Q: A tryptophan on one strand of the target lies against both helices of a 64-residue minibinder. The target is an Actinomycetota protein of the polyketide cyclase / dehydrase and lipid transport family, possibly a single domain of it.

Target: MQSYTVRFHVDAPPKKVWRVLHPPAPPDAPRPRVLKWPTGSMEILNEGNEAGEGLVRTCIFEVPKYLLTGGRARSWETVTEAELNKLSRYVAVGAPLWSRAEGYHELEEQPDGTTVLTFHETYHAYNPVLRFFLERPVHAKISRDNLETYEHALGYAGKVRRLP

Starting binder: SNMEKEWKAAFKKRVRKVIKNKVKNFKAGGVSKEEIRDYLRELFEDLKAVFTPKESEDTINEFV

In silico complex, binder last:
Amino acid sequence: MQSYTVRFHVDAPPKKVWRVLHPPAPPDAPRPRVLKWPTGSMEILNEGNEAGEGLVRTCIFEVPKYLLTGGRARSWETVTEAELNKLSRYVAVGAPLWSRAEGYHELEEQPDGTTVLTFHETYHAYNPVLRFFLERPVHAKISRDNLETYEHALGYAGKVRRLP
Amino acid sequence: SNMEKEWKAAFKKRVRKVIKNKVKNFKAGGVSKEEIRDYLRELFEDLKAVFTPKESEDTINEFV
């Protein structure tokens, strides 16, 4: 089992940070709503409530072909708990590693009105052969790419500093 | 193994809860049963690696 916890300080209020991380659907959003970035993509299959609770999505993540045949991993994910501007918690399953993930994005408003943002995820590949050889490097690649994407996106909300 | 079944079952259980609530909201909004079934069939097409065709139809019939 692999995990990460990463924290950022963002010089912006939680509402602004949230809108960058969880952009609301425009009024006549197509179904599915498609989001793309250099190392992956997401299709939102079901939008959920205002905070995103009940959202269902499928994601493609780029992985080097020397680690994974086909060079991609796919996940299917649902938001299990959400509180607007504060918390988004999800569970996910993935192929081809026969994997699961659980994680959350949590926003804490600071006394000065800025935001501390926590990303946390656990990851487990159930196939014991794939787990022994691939769980760590595949998860490391996907999580690094995702965190770099989020850090870049957070820059549109405000000045970003990764916390120790 | 039993862990593999439990993991898939747990995720499916969460998605089934989402579908139940979505159907309830659609019905409250006056959406026809046929439109609800069409929505769910599109959703399950994108989840076919997770739900079998039988599981998908059984879920639709259960809640719609």
């Amino acid at each position: 089992m692999q995990s990460y916890t990463v924290r950022f300080h963002v010089d912006a209020p939680p509402k602004k940070v949230w809108r960058v991380l969880h952009p609301p659907a425009p009024p006549d959003a197509p179904r599915p709503r498609v989001l793309k970035w250099p190392t992956g993509s997401m299709e939102i299959l079901n939008e959920g409530n205002e905070a995103g609770e009940g959202l269902v999505r499928t994601c493609i993540f780029e992985v080097p072909k020397y680690l994974l045949t086909g060079g991609r991993a796919r996940s299917w994910e649902t938001v299990t708990e959400a509180e607007l501007n504060k918390l988004s918690r999800y569970v996910a399953v993935g192929a081809p590693l026969w994997s699961r993930a659980e994680g959350y994005h949590e926003l804490e408003e600071q006394p000065d009105g800025t935001t501390v943002l926590t990303f946390h995820e656990t990851y487990h590949a159930y196939n014991p052969v794939l787990r022994f050889f691939l769980e760590r490097p595949v998860h490391a690649k996907i999580s690094r790419d995702n965190l770099e994407t989020y850090e870049h996106a957070l820059g549109y909300a405000g000045k970003v500093r990764r916390l120790p | 193994s039993n862990m593999e079944k439990e993991w898939k079952a747990a995720f499916k259980k969460r998605v089934r809860k989402v579908i139940k609530n979505k159907v309830k909201n659609f019905k409250a909004g006056g959406v026809s049963k046929e439109e609800i079934r069409d929505y769910l069939r599109e959703l399950f097409e994108d989840l076919k690696a997770v739900f079998t065709p039988k599981e998908s139809e059984d879920t639709i019939n259960e809640f719609v």

How do they meet?

A: All structures and outcomes here come from computation, with no experimental measurement behind them. The tryptophan is target Trp76. The binder's first helix runs past target Tyr126, Val93 and Thr78, and its second past target Leu45 and Arg31. Each step alters the incumbent, the best design so far.

Q: The first step is R14H/V18A. In the first helix, Arg14 rests on target Thr80 and Val18 on target Gly54. What happens?

A: The variant is predicted to bind better and becomes the incumbent. His14 adds target Val91, Ala18 still meets Gly54, and binder Leu47 gains target Val56, though binder Phe11 loses Val91 and Lys22 loses a hydrogen bond to target Asn46. Shorter side chains may let the helix settle closer, but neither swap can be credited alone.

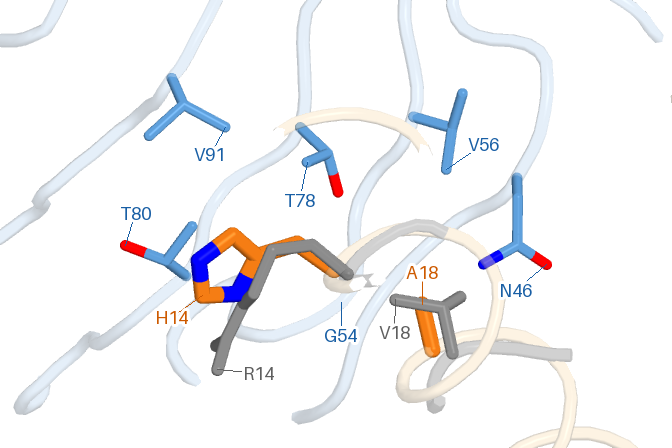
R14H/V18A near target Gly54, Thr80 and Val91, with old side chains gray, new ones orange and target residues blue. These views use one predicted model apiece and draw its polar contacts as dashes; some don't hold up in repeat predictions, and the text doesn't count them.

Q: What about V15A/Y39I/L47I? Val15 touches target Thr78. In the second helix, Tyr39 lies on target Arg31 and hydrogen-bonds to target Asn46, while Leu47 contacts target Leu45, Val56 and Trp76.

A: It scores far below the incumbent. No reliable pose emerges, so the cause is unclear, although isoleucine cannot make tyrosine's hydrogen bond.

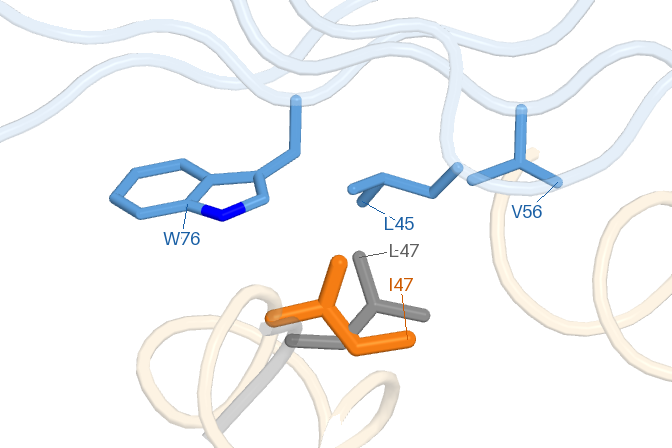
L47I with target Leu45, Val56 and Trp76.

Q: Next is E6K/A10N/F11L. Glu6 grazes target Tyr126, Ala10 grazes target Arg100, and Phe11 sits among target Trp76, Glu77, Thr78 and Val93.

A: The predicted loss is large, and the binder docks differently. Leu11 keeps only Thr78 and Val93, Asn10 brushes target Thr80, and Lys6 has no stable partner. Leucine may fill this hollow less well than a flat ring.

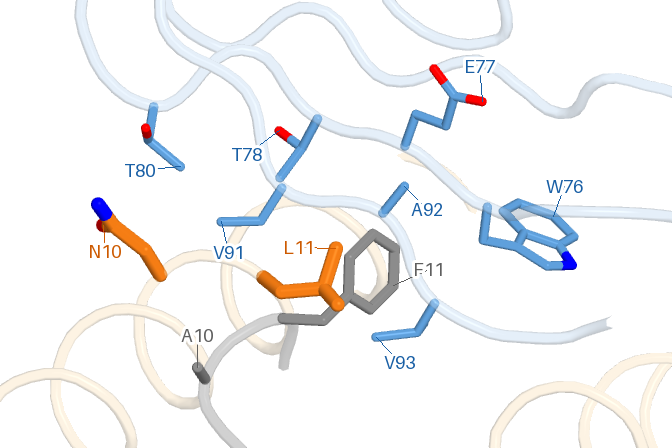
F11L and A10N near target Trp76, Thr78, Thr80 and Val93.

Q: And K8R/F11Y? Lys8 just reaches target Val93, and Phe11 occupies that same hollow.

A: This pair is predicted to bind much worse. Tyr11 retains target Trp76 and Val93 but loses Glu77 and Thr78, and Arg8 makes no lasting contact. Perhaps the added hydroxyl has no room.

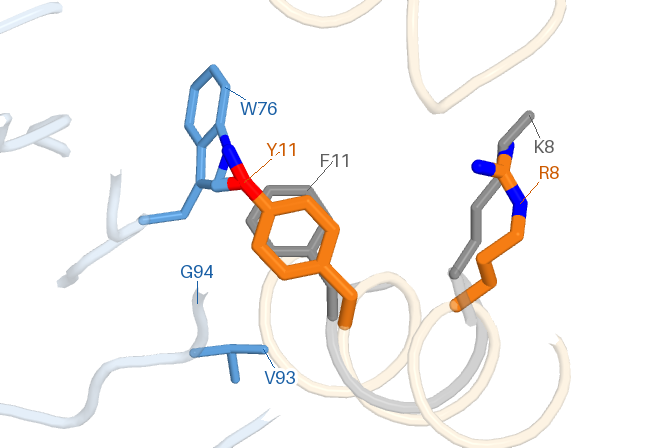
F11Y and K8R near target Trp76 and Val93, with the old binder superimposed on the new pose.

Q: How does A18G/Y39K fare? Ala18 lies against target Gly54, and Tyr39 spans target Arg31 and Asn46.

A: It is far less likely to bind, by the model. Gly18 hardly reaches Gly54, and Lys39 holds nothing steadily. Arg31 may repel the lysine, and glycine may also loosen the helix.

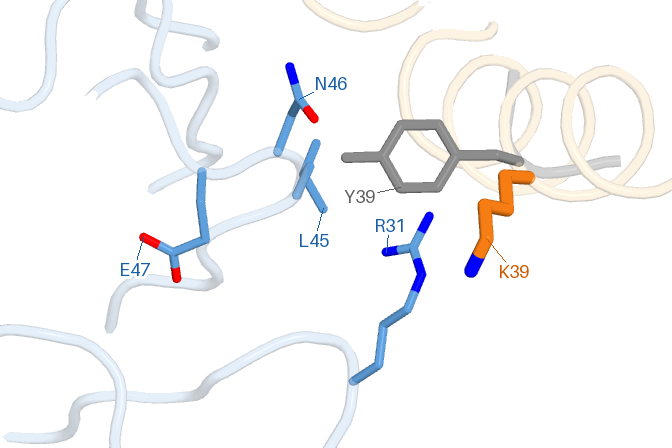
Y39K with target Arg31 and Asn46.

Q: Then comes K22R/V50L. Lys22 touches target Asn46 and hydrogen-bonds to the backbone of target Glu47, while Val50 leans on target Trp76.

A: The pair is predicted to be neutral, so the incumbent stays. Arg22 keeps Asn46 without the backbone bond, and Leu50 extends to target Trp98. Binder Trp7 loses Trp98 and Val93, so gains and losses may cancel.

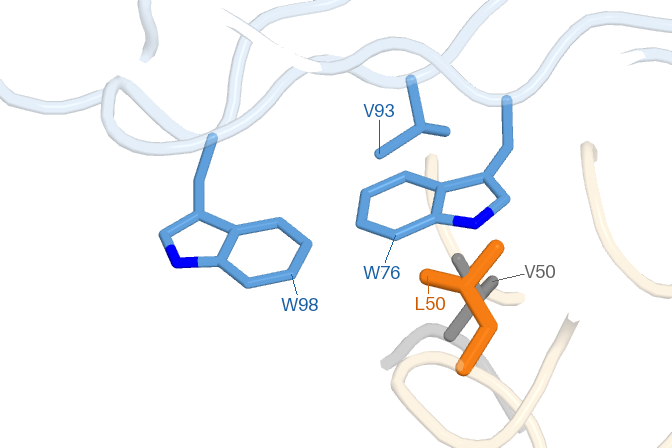
V50L beside target Trp76, Val93 and Trp98.

Q: What of F11M/A18R, replacing the ring beside target Trp76 and the methyl against target Gly54?

A: It is predicted to be strongly deleterious, and the binder cannot be placed with confidence. Flexible methionine may be a poor substitute for the ring, or arginine too bulky so near the target's backbone.

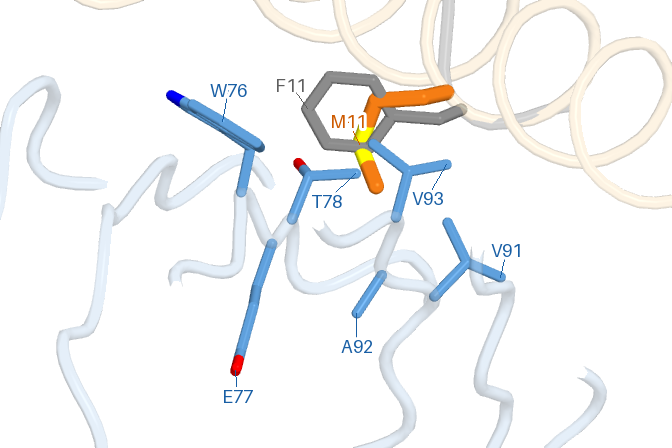
F11M near target Trp76, Thr78 and Val93, with the variant overlaid on the incumbent's pose.

Q: Y39A/L43Y/L47A changes the second helix. Tyr39 meets target Arg31 and Asn46, Leu43 meets target Leu45, and Leu47 covers target Leu45, Val56 and Trp76.

A: The variant scores far below the incumbent and has no dependable pose. The alanines plausibly remove too much packing surface, which leaves Tyr43 hard to judge.

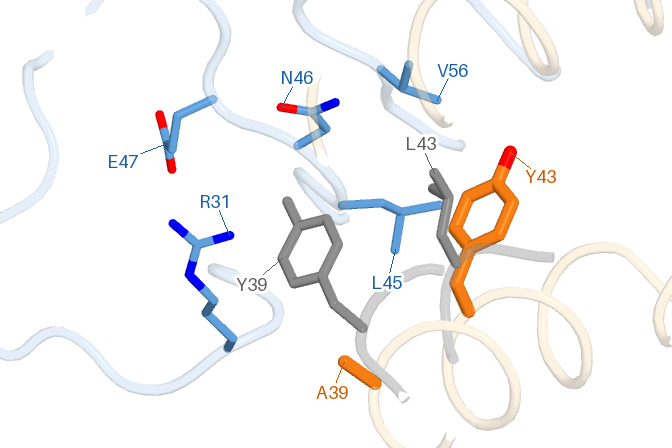
L43Y and Y39A near target Arg31, Leu45 and Asn46.

Q: And V15D/V50I, where Val15 rests on target Thr78 and Val50 on target Trp76?

A: The result is a large predicted loss, with placement uncertain. Burying aspartate's charge would probably cost more than adding isoleucine's extra carbon.

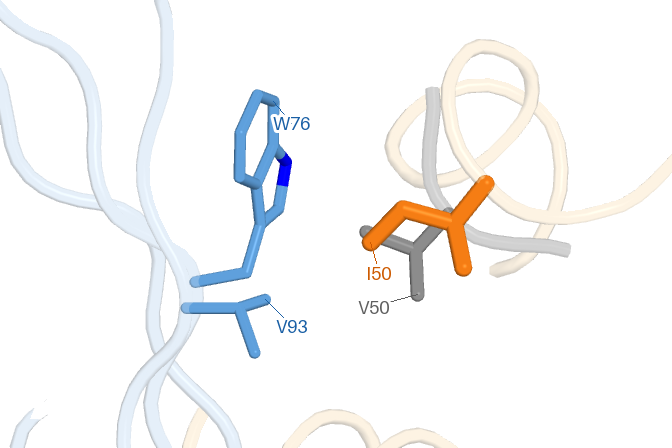
V50I beside target Trp76 and Val93, with the variant overlaid on the incumbent's pose.

Q: M3L/E6N sits near the binder's N-terminus. Met3 contacts target Tyr126 and Pro128, and Glu6 skims Tyr126.

A: Predicted binding is about the same, and neither swap is kept. Leu3 holds Tyr126 but loses Pro128, and Asn6 has no steady partner. These edge contacts seem to matter little.

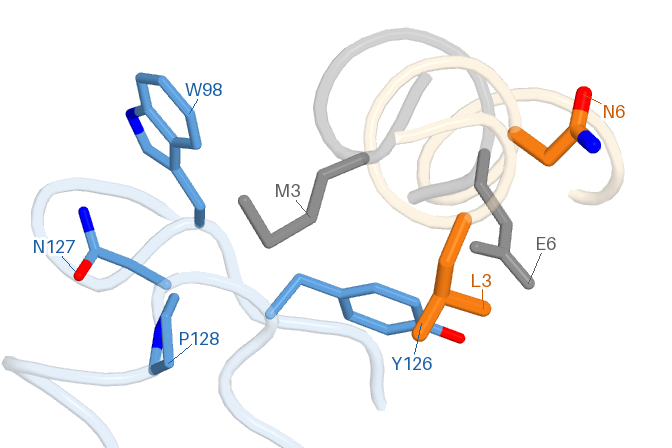
M3L and E6N near target Tyr126 and Pro128.

Q: What does L43F/V50I do? Leu43 lies on target Leu45, and Val50 on target Trp76.

A: It scores level with the incumbent, which stays. Phe43 adds target Asn46 and Val56, and Ile50 adds target Val93, while binder Leu47 loses Val56. The ring may simply take over its neighbor's contact. Since Ile50 is tolerated here, V15D looks the likelier cause of the earlier loss.

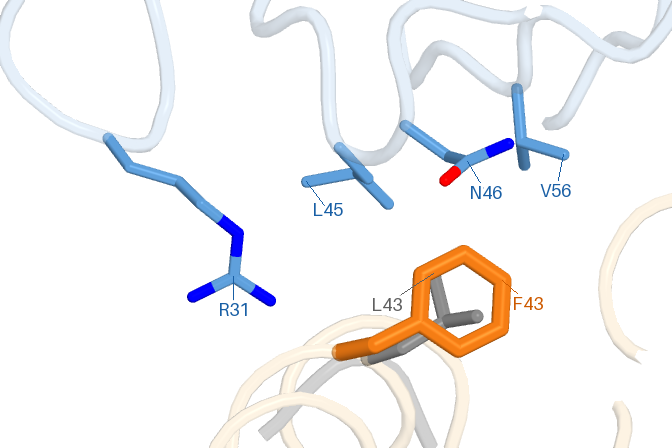
L43F with target Leu45, Asn46 and Val56.

Q: Consider Y39D/D46T. Tyr39 engages target Arg31 and Asn46. Binder Asp46 touches target Leu45, makes a backbone hydrogen bond to target Trp76, and sits near the like charge of target Glu43.

A: The variant is predicted to bind far worse. Thr46 keeps Leu45 and the backbone bond and adds target Thr58, but Asp39 finds no stable contact, even with Arg31 available. That points toward the missing tyrosine, without proving it.

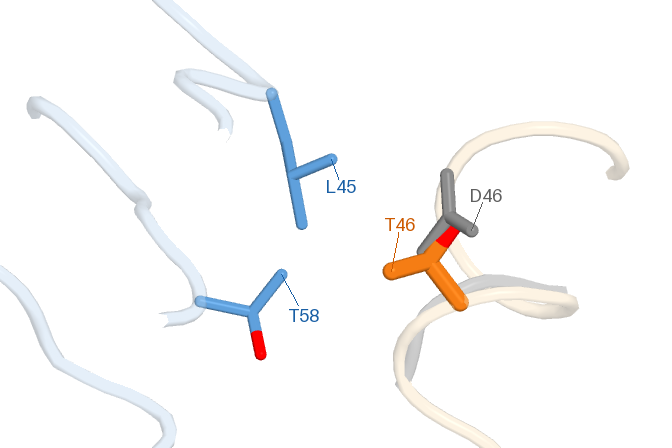
D46T beside target Leu45 and Thr58.

Q: And F11S/D46F? Phe11 fills the hollow by target Thr78 and Val93, and binder Asp46 adjoins target Leu45 and Trp76.

A: Binding is much less likely, by the model, and no trustworthy pose appears. Serine would leave the hollow largely empty, and Phe46 might crowd the backbone bond.

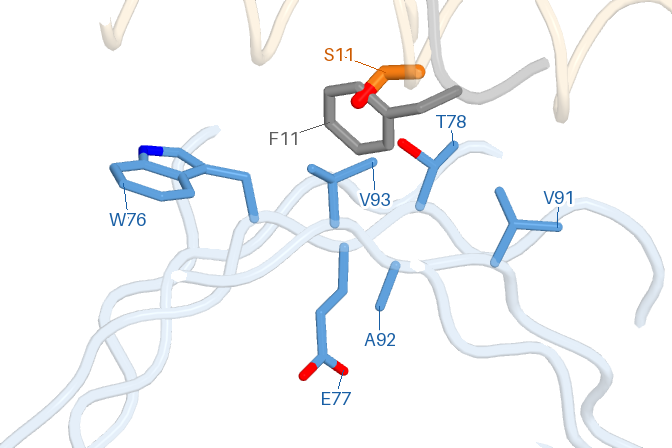
F11S with target Trp76, Thr78, Val91 and Val93.

Q: Next, E6A/W7D/D46G. Glu6 brushes target Tyr126, Trp7 lies across target Val93, Trp98, Ser99 and Tyr126, and binder Asp46 sits by target Leu45, Trp76 and Glu43.

A: This is a predicted gain, and all three swaps enter the incumbent. Asp7 forms a salt bridge with target Arg100 and a hydrogen bond with Tyr126. Gly46 keeps the backbone bond to Trp76 without the charge near Glu43, and Ala6 has no steady contact. Binder Phe11 also gains target Val91 and Ala92. Better matched charges may outweigh the lost tryptophan packing, though no swap is isolated.

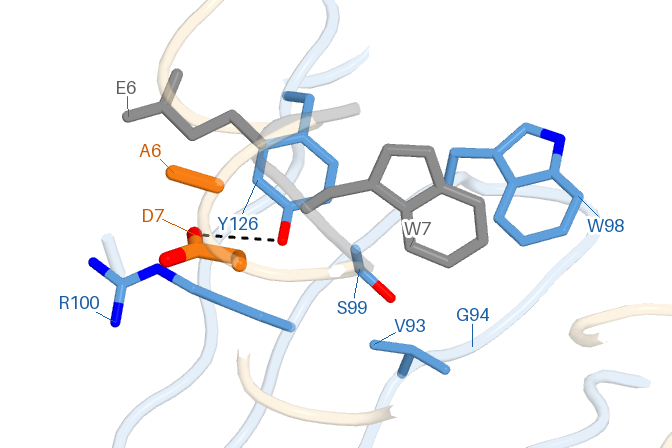
W7D and E6A near target Trp98, Arg100 and Tyr126.

Q: What about D7E/K22N/E42I? Asp7 pairs with target Arg100 and Tyr126, Lys22 rests on target Asn46, and Glu42 forms a salt bridge with target Arg31.

A: The set is predicted to be highly deleterious. Glu7 keeps its salt bridge but loses the Tyr126 hydrogen bond, Asn22 hydrogen-bonds to Asn46, and Ile42 merely lies against Arg31. Either lost polar interaction could be responsible.

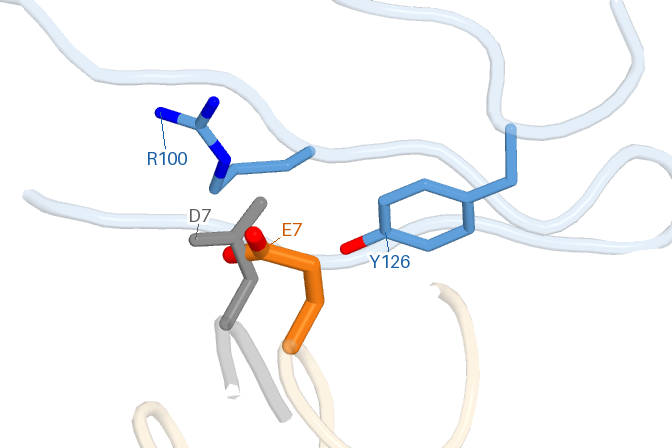
D7E with target Arg100 and Tyr126.

Q: And M3E/K33D? Met3 touches target Tyr126, while Lys33, in the second helix, has no regular target partner.

A: It is predicted to be neutral and is not carried forward. Glu3 adds a salt bridge to target Arg100 and a hydrogen bond to target His124, while Asp33 stays unengaged. Binder Asp7 loses packing against Arg100, so the two acids may compete for it.

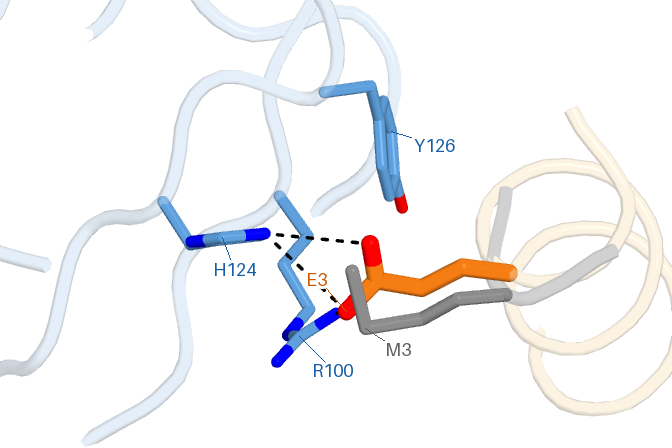
M3E with target Arg100, His124 and Tyr126.

Q: How about Y39T/V50I, with Tyr39 on target Arg31 and Asn46, and Val50 on target Trp76?

A: The variant is predicted to bind worse. Ile50 still meets Trp76, but Thr39 makes no consistent contact. Given the earlier tolerance of Ile50, the likely cause is that threonine cannot match tyrosine's reach.

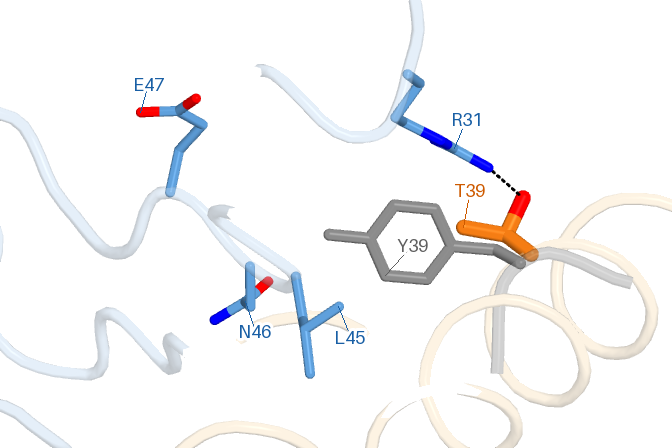
Y39T with target Arg31 and Asn46.

Q: Which design comes out best?

A: The one carrying E6A/W7D/R14H/V18A/D46G. It is predicted to bind better than the start, and its modelled interface is confident.

Final binder: SNMEKADKAAFKKHVRKAIKNKVKNFKAGGVSKEEIRDYLRELFEGLKAVFTPKESEDTINEFV

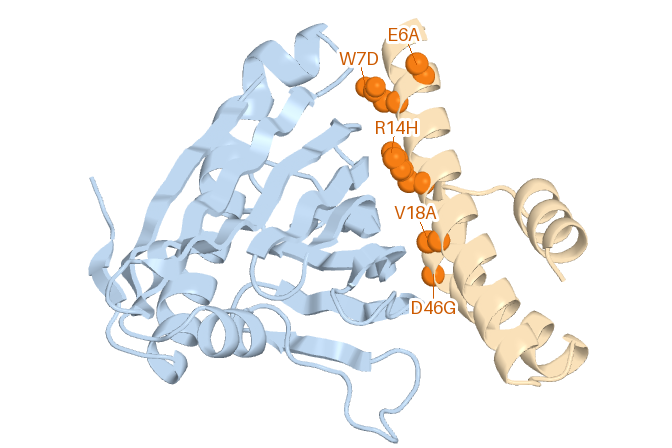
The final complex, with the target pale blue, the binder pale orange, and side chains that differ from the start as orange spheres.

Q: What does this target want from a binder?

A: The predictions favor two aromatic anchors: binder Phe11 in the hollow by target Trp76, Thr78 and Val93, and binder Tyr39 against target Arg31 and Asn46. Every variant replacing either scores lower, though always with other swaps present.

Around them, the predictions favor nonpolar side chains at binder positions 15, 43, 47 and 50, covering target Thr78, Leu45, Val56 and Trp76, with some room for larger ones at 43 and 50. The best design also has histidine at 14, alanine at 18 facing target Gly54, and glycine at 46, whose backbone bonds to Trp76. Acids appear to suit the target's arginines, with binder Asp7 at Arg100 and Glu42 at Arg31.

The predictions argue against losing either ring, placing charge at 15 or 18, and probably putting an acid near target Glu43. Extra contacts at positions 3, 43 and 50 bring no predicted gain in variants where neighbors give up theirs.